The target was a sulfurtransferase from the Bacillaceae, or possibly one domain of it. Its binding site ran along the largely hydrophobic N-terminal helix and into the following loop, with a small contribution from residues near the C-terminus.

Target sequence: MVFYILIAAIITFYSYQRYAPVLGVYKVNDYSVFEKEFILDLRDYQTTAKEPINNSINIPYAYLKRFYKEIPTNKLMIIATDSVEKNLAIRFLIKKKFKVTGYLIKVNLKN

Starting binder, a 79-residue minibinder: SKKEIIKFVEKAYKKFLERYEKAKKKGWSDAQLLTLVLIFLMRIEAFIIYELGKELGDEELMELGKDFLEFSKEAAKRQ

A model of the two together, with the target as the first chain:
Amino acid sequence: MVFYILIAAIITFYSYQRYAPVLGVYKVNDYSVFEKEFILDLRDYQTTAKEPINNSINIPYAYLKRFYKEIPTNKLMIIATDSVEKNLAIRFLIKKKFKVTGYLIKVNLKN
Amino acid sequence: SKKEIIKFVEKAYKKFLERYEKAKKKGWSDAQLLTLVLIFLMRIEAFIIYELGKELGDEELMELGKDFLEFSKEAAKRQ
């Protein structure tokens, strides 16, 4: 009984973190909407080196847990590579007391 | 206890169904509706974990259930 309910809880929690959208965080289509707010770019270093963005910091998602304290503001918008990364990142940032106002989905550049 | 779990599940399901039907009428997306289902499941699972911890005298399991229940309540407020 305890074993099965703990597995079910883990699966349910995992699914929520990855797939449930976060209300109040707006999808945007263009960087120009971002100009008033600080940008956290979760894409890899190679991509962001080729696409520099004003008023931003690049912390690839894999390093976010380690380096989020380097973000200089508590109010930001994010660039993420897909919906799962977006959901996971937003939930992490909210837990760390950031306000995430919007997001843009943009894939990493290929070689 | 089993009786407390059943009572909790029935109450939680009724409340979930009301919210789910309202959200469908408001035109919520499939992902948003899935969120309500996941919150409902988390709440039930959290209560069961808490009650099993209580029955077994396992304080760590009770605290896990209590923390998970609080997480599910906060998730519901964001909806």

All structures and binding effects described here were predicted by computation, and none should be taken as an experimental result.

At the outset, the binder's second helix lay along the site, from L52 against target M1 and V2 to A31 against target P21. Its third helix added L61, F68, F71 and A75. Each variant was built from, and compared with, the best design so far, called the template. Mutations always refer to the binder.

The first variant combined L41E and I48V, and its binding to the target was predicted to drop steeply. In the template, L41 had grazed target T12 and I48 had rested against target I5. The variant could not be placed reliably on the target. A charge beside a greasy helix and a shortened hydrophobic side chain were both plausible causes.

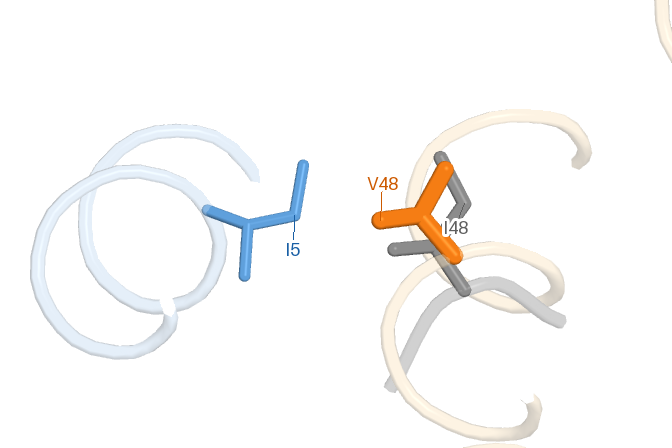
Binder mutation I48V near target I5, with the old side chain in gray, the new one in orange and target residues in blue. These views use one predicted model apiece and draw its polar contacts as dashes; only those that persist from model to model count as bonds in the text.

With the starting design still the baseline, T35Y and E45Y greatly lowered predicted affinity. T35 had lain against target Y16 and A20. E45 had stretched across target I5, A8, A9 and T12, hydrogen bonding to the threonine. No dependable binding arrangement emerged, and either substitution might have disrupted the fit.

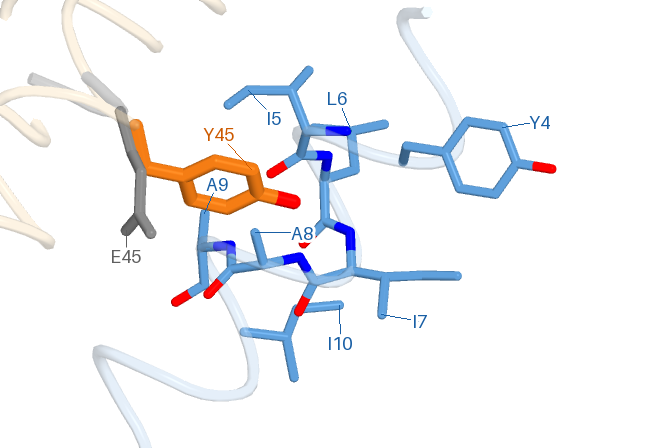
E45Y, with the variant laid onto the template's pose, among target Y4, I5, L6, I7, A8, A9 and I10.

Introduced into the template, A31G and Q32E produced no net change in computed binding. Removing the alanine's methyl group loosened the contact with target P21, while E32 settled against target L23. Binder W28 also reached that leucine, and T35 gained a hydrogen bond to the backbone of target P21 but left target Y16. Gains and losses apparently balanced.

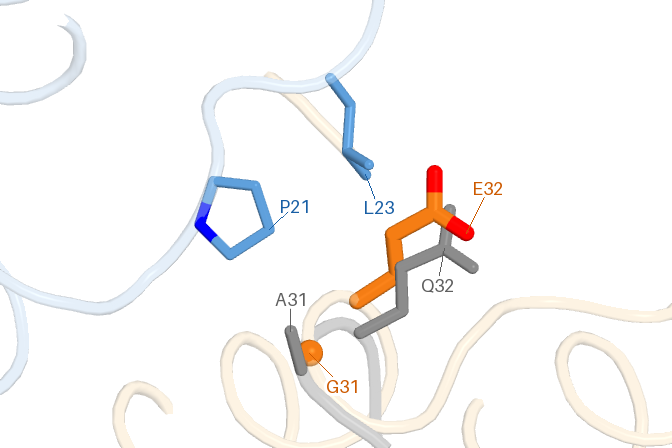
Q32E and A31G beside target P21 and L23.

The E45R variant was predicted to bind far worse, and no trustworthy complex was obtained. This single mutation isolated position 45. Glutamate had offered methylene groups to the target's small hydrophobic residues and a hydrogen bond acceptor to target T12. Arginine is longer, oppositely charged and a donor, so it probably could not reproduce that fit.

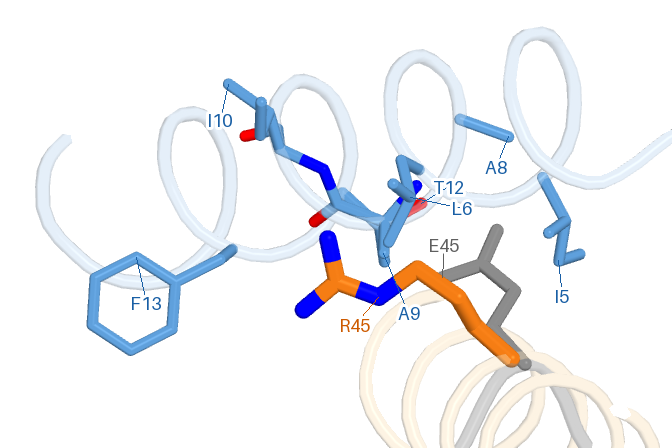
E45R, with the variant laid onto the template's pose, near target I5, L6, A8, A9, I10, T12 and F13.

With Q32E and L56Q, predicted binding improved, and this variant became the template. The contacts did little to explain why. Q32 had brushed target P21 and L23, E32 brushed only the proline, and position 56 stayed at the fringe of target V2. Polar side chains often suit the rim of an interface, but neither mutation could be credited alone.

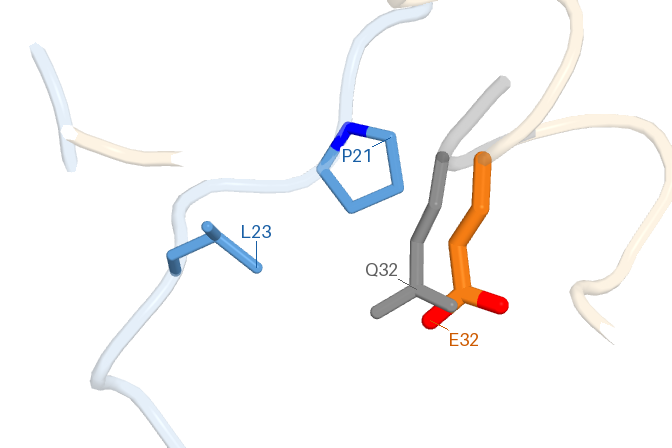
Q32E next to target P21 and L23.

E45K was predicted to weaken binding severely. The glutamate's packing and its hydrogen bond to target T12 gave way to a complex too uncertain to interpret. Lysine is slimmer than arginine but likewise long, positive and unable to accept a hydrogen bond, which suggested that a carbon chain with a charged tip was not enough here.

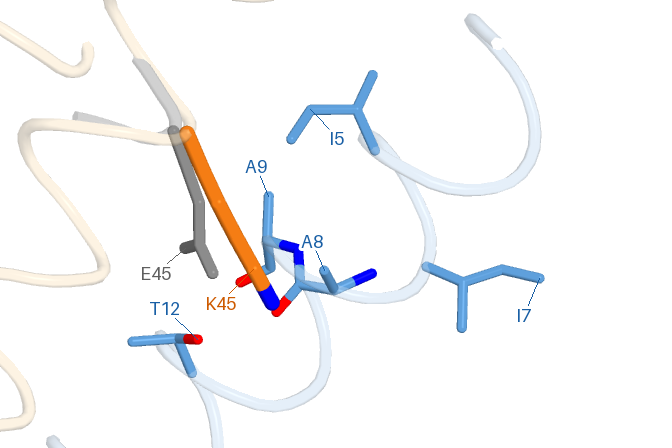
E45K, with the variant laid onto the template's pose, near target I5, I7, A8, A9 and T12.

Given V9I, modelled binding stayed level, and the template was kept. Position 9 lay in the binder's first helix, where neither valine nor isoleucine made lasting contact with the target. An extra methylene away from the interface was apparently tolerated.

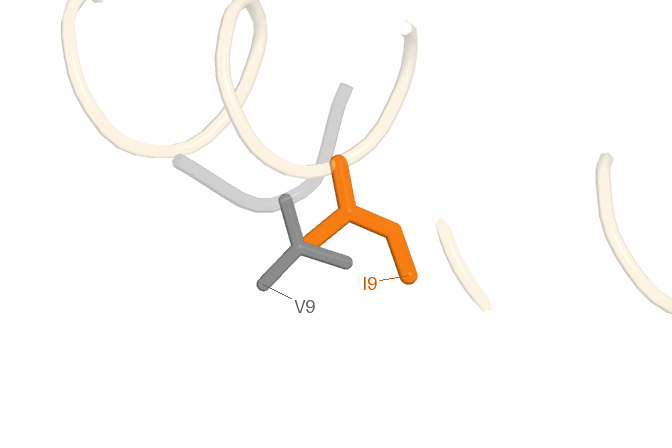
V9I, with no target residue close enough to be drawn.

Relative to the template, L38V with E45Q sharply lowered predicted affinity. L38 had covered target S15 and Y16, and E45 had held its place by target T12, but the variant found no convincing position. Glutamine keeps glutamate's length without its charge, whereas valine is shorter than leucine and less favorable in a helix. Either change could have been responsible.

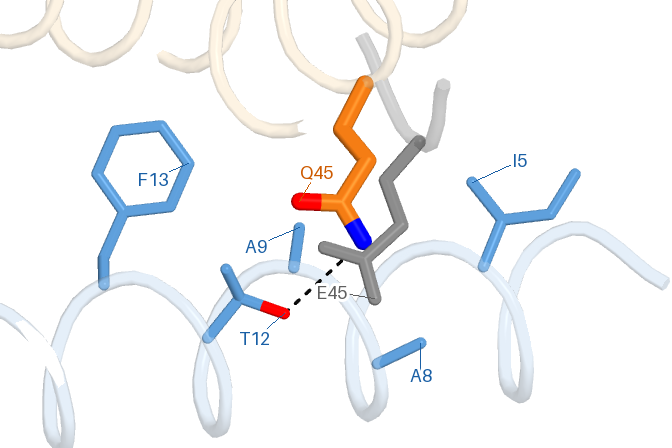
E45Q among target I5, A8, A9, T12 and F13.

Together, K11E, A31G, L38F and S72T produced a gain in computed binding, and all four were carried forward. Positions 11 and 72 had no persistent target contact before or after. F38 kept the leucine's contacts with target S15 and Y16 and extended to target A20, while G31 eased away from target P21.

Binder W28 and E32 now met target L23, and T35 hydrogen bonded to the backbone of target P21. In exchange, binder I39 and A75 lost their packing on target Y16, and E45 left target A8. Similar loop contacts had accompanied A31G earlier without a net benefit, so the broader ring at 38 was an attractive explanation, though it was not isolated.

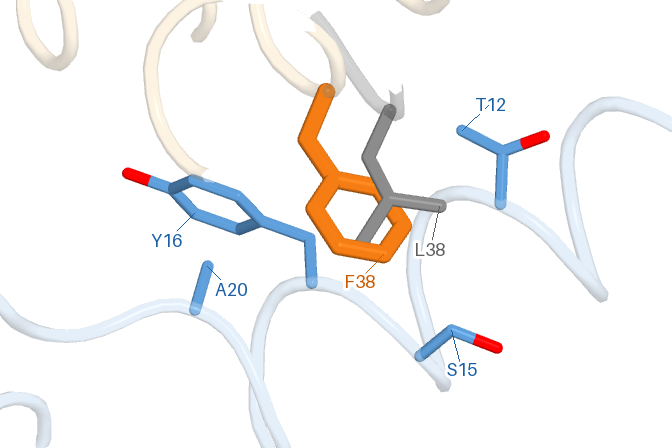
L38F beside target T12, S15, Y16 and A20.

The variant carrying R19Y and E45D was predicted to bind much worse. R19, in the first helix, had skimmed target L23, and the tyrosine made no stable contact. D45 retained the hydrogen bond to target T12 and still touched target I5 and A9, but no longer packed against the threonine. Aspartate is a methylene shorter, so reach may have mattered as well as charge, although R19Y could have shared the blame.

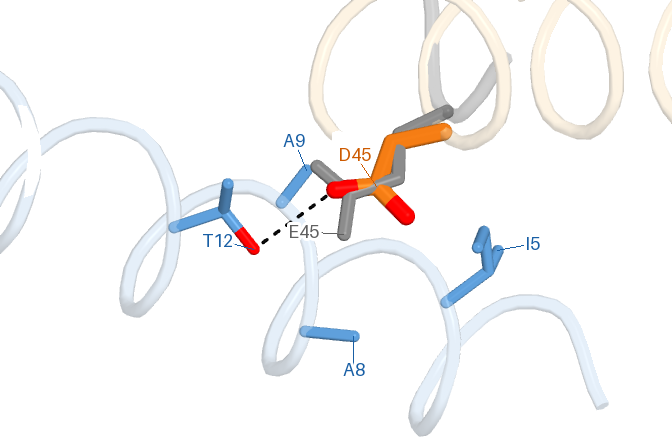
E45D among target I5, A8, A9 and T12.

Under L34E, T35Y, E45R and L64F, predicted binding suffered badly, leaving no reliable structure of the complex. L34 and L64 had been marginal neighbors of target Y19 and L6, respectively. T35 had nestled against target A20 and L23 while bonding to the backbone of target P21. E45R had already been very costly alone, so little could be learned about the other mutations.

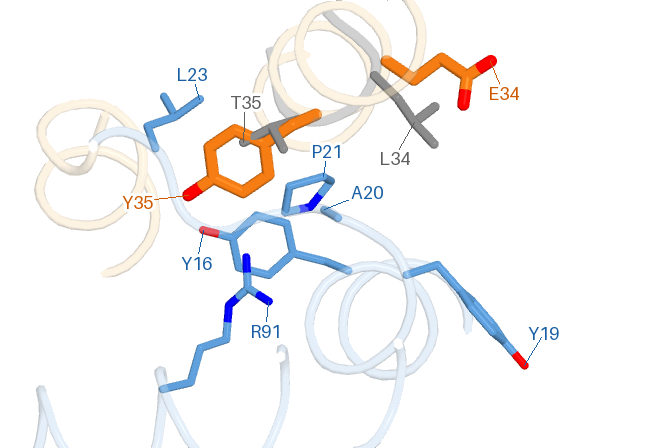
T35Y and L34E, with the variant laid onto the template's pose, near target Y16, Y19, A20, P21, L23 and R91.

T35A with E45F was predicted to weaken binding. A35 still touched target L23 but lost target A20 and the backbone hydrogen bond. F45 covered target I5, A8, A9 and T12 without bonding to the threonine. Elsewhere, binder I39 regained target Y16, and R78 reached target V22 and bonded to the backbone of target L23. A ring could thus be accommodated at 45, but the new contacts apparently did not repay what the two polar side chains had provided.

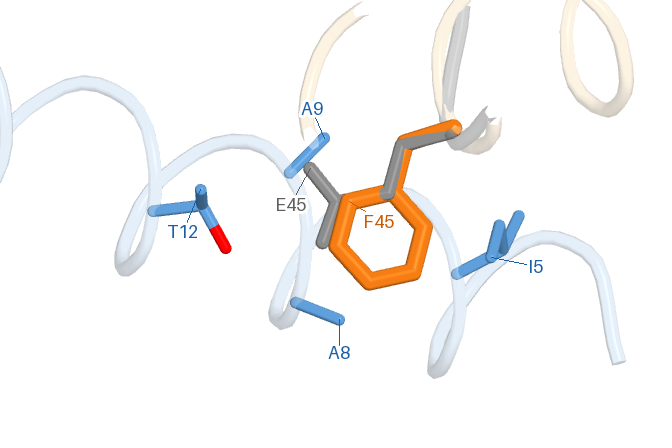
E45F against target I5, A8, A9 and T12.

Given E45D, I49V, L61N and Q79M, computed binding fell steeply, and the binder's placement became uncertain. Besides shortening the glutamate, this variant trimmed I49, which had packed against target I5 and L6, and put a polar group at L61, which had faced target V2 and L6. Q79 had only skirted target L23 and G24. Poorer hydrophobic cover at the target's N-terminus was one possible cause among several.

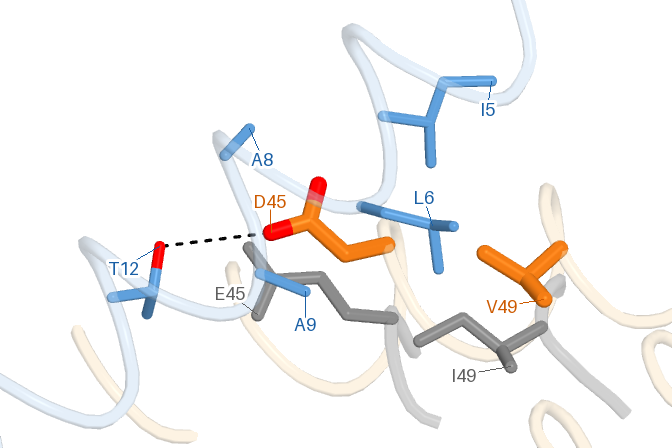
E45D and I49V near target I5, L6, A8, A9 and T12.

Against the same template, E18K, G31A, R43A and I44V lowered predicted affinity. Positions 18, 43 and 44 had no sustained target contact in either design. Restoring alanine at 31 recovered the packing on target P21, but T35 lost target L23. The methyl group may have hindered the approach to the loop, or the other mutations may have acted through the binder's own fold.

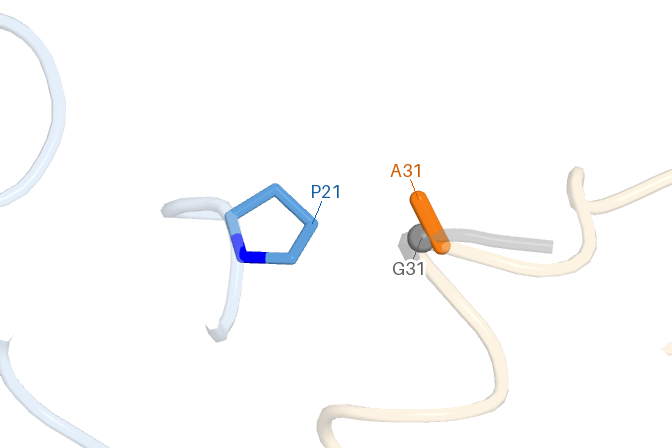
G31A beside target P21.

Introduced alone, F38Y produced a gain in predicted binding and gave a new template. The ring kept its contacts with target S15, Y16 and A20, and the tyrosine formed a hydrogen bond to the serine. Binder L41 now packed against target T12, R78 met target G24, and Q79 made a main-chain hydrogen bond with target L23, although F68 left target F13. The added hydroxyl probably helped because it found a polar partner without sacrificing the ring's packing.

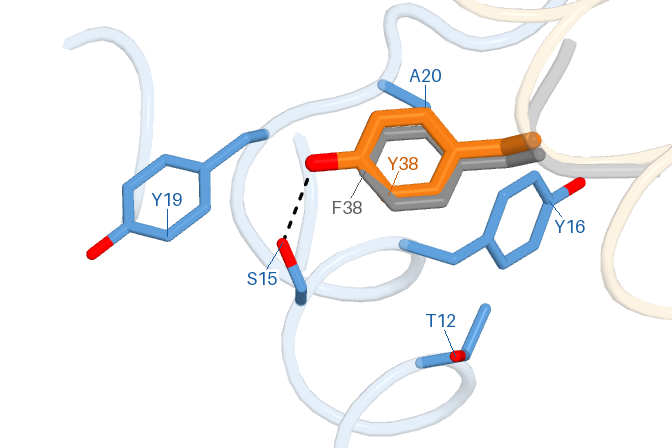
F38Y among target T12, S15, Y16, Y19 and A20.

The variant with F71Y and A75L, both in the third helix, was predicted to bind worse. F71 had touched both target F13 and Y16, whereas Y71 kept only the phenylalanine. L75 packed on target Y16, which the alanine had hardly reached. Meanwhile, binder T35, L41 and R78 lost target A20, T12 and G24, respectively, suggesting that the extra bulk had shifted the binder. In this pairing, adding a hydroxyl to a ring brought no new hydrogen bond to the target.

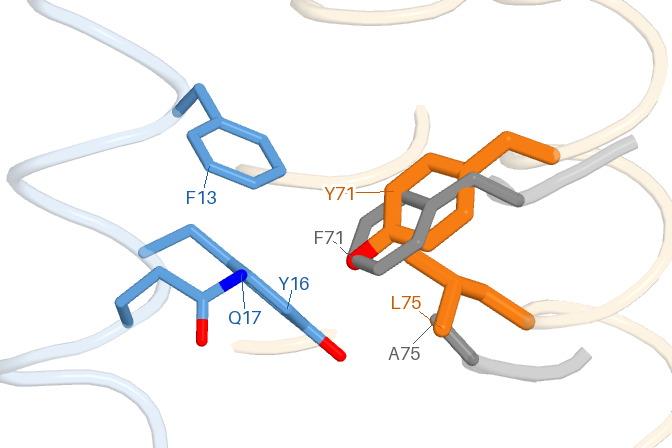
F71Y and A75L near target F13, Y16 and Q17.

With V37F, modelled binding was essentially unaffected, and the mutation was not kept. Although position 37 belonged to the second helix, neither side chain engaged the target consistently. Binder Q79 lost its packing on target G24, at no evident cost.

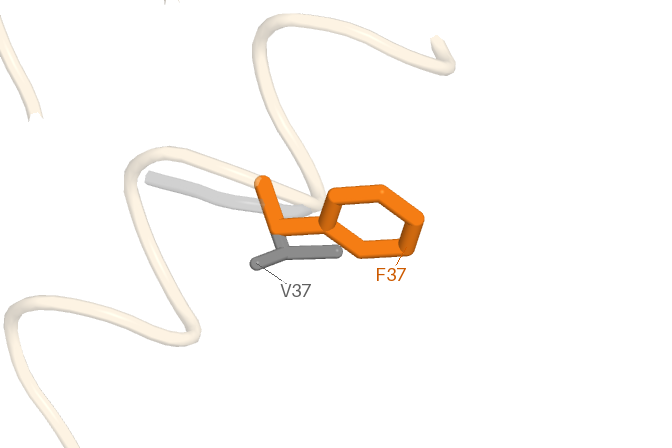
V37F, with no target residue near enough to be drawn.

The best design overall was therefore the F38Y variant, which differed from the start by K11E, A31G, Q32E, L38Y, L56Q and S72T. It was predicted to bind far better than the starting design, with a confidently modelled interface.

Final binder: SKKEIIKFVEEAYKKFLERYEKAKKKGWSDGELLTLVYIFLMRIEAFIIYELGKEQGDEELMELGKDFLEFTKEAAKRQ

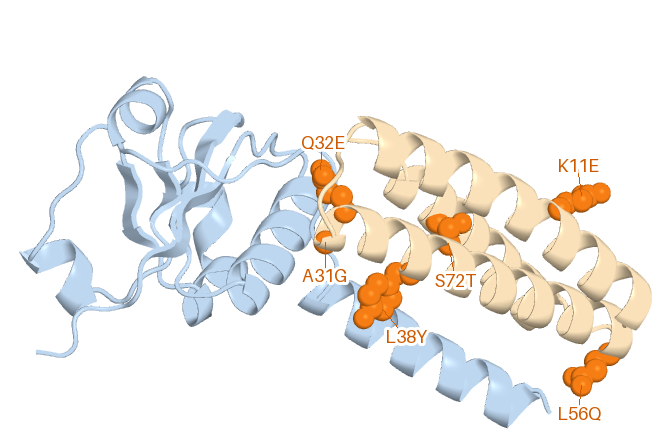
The whole final complex, with the target in pale blue, the binder in pale orange and side chains that differ from the start as orange spheres.

For this target, the predictions favored a hydrophobic face with a few well-placed polar groups. Binder I48, I49, L52 and L61 covered the target's N-terminal M1, V2, I5 and L6, while L41, M42 and F71 covered target T12, F13 and Y16 between them. Among the polar groups, the clearest preferences were glutamate at 45, bonded to target T12, and tyrosine at 38, bonded to target S15 while packing on target Y16 and A20.

At the target's loop, the favored design had glycine at 31, threonine at 35 bonding to the backbone of target P21, and W28 and E32 against target L23. Binder R78 bonded to target Y26, and Q79 reached from the loop to target I94 and K99, though these residues' separate contributions were not established.

The predictions argued most strongly against replacing E45: every variant that did so fared worse, and arginine and lysine were each very costly alone. On weaker evidence from combined mutations, they also disfavored shortening or adding polarity to the hydrophobic residues facing the target helix, replacing T35, and enlarging positions 71 and 75 together.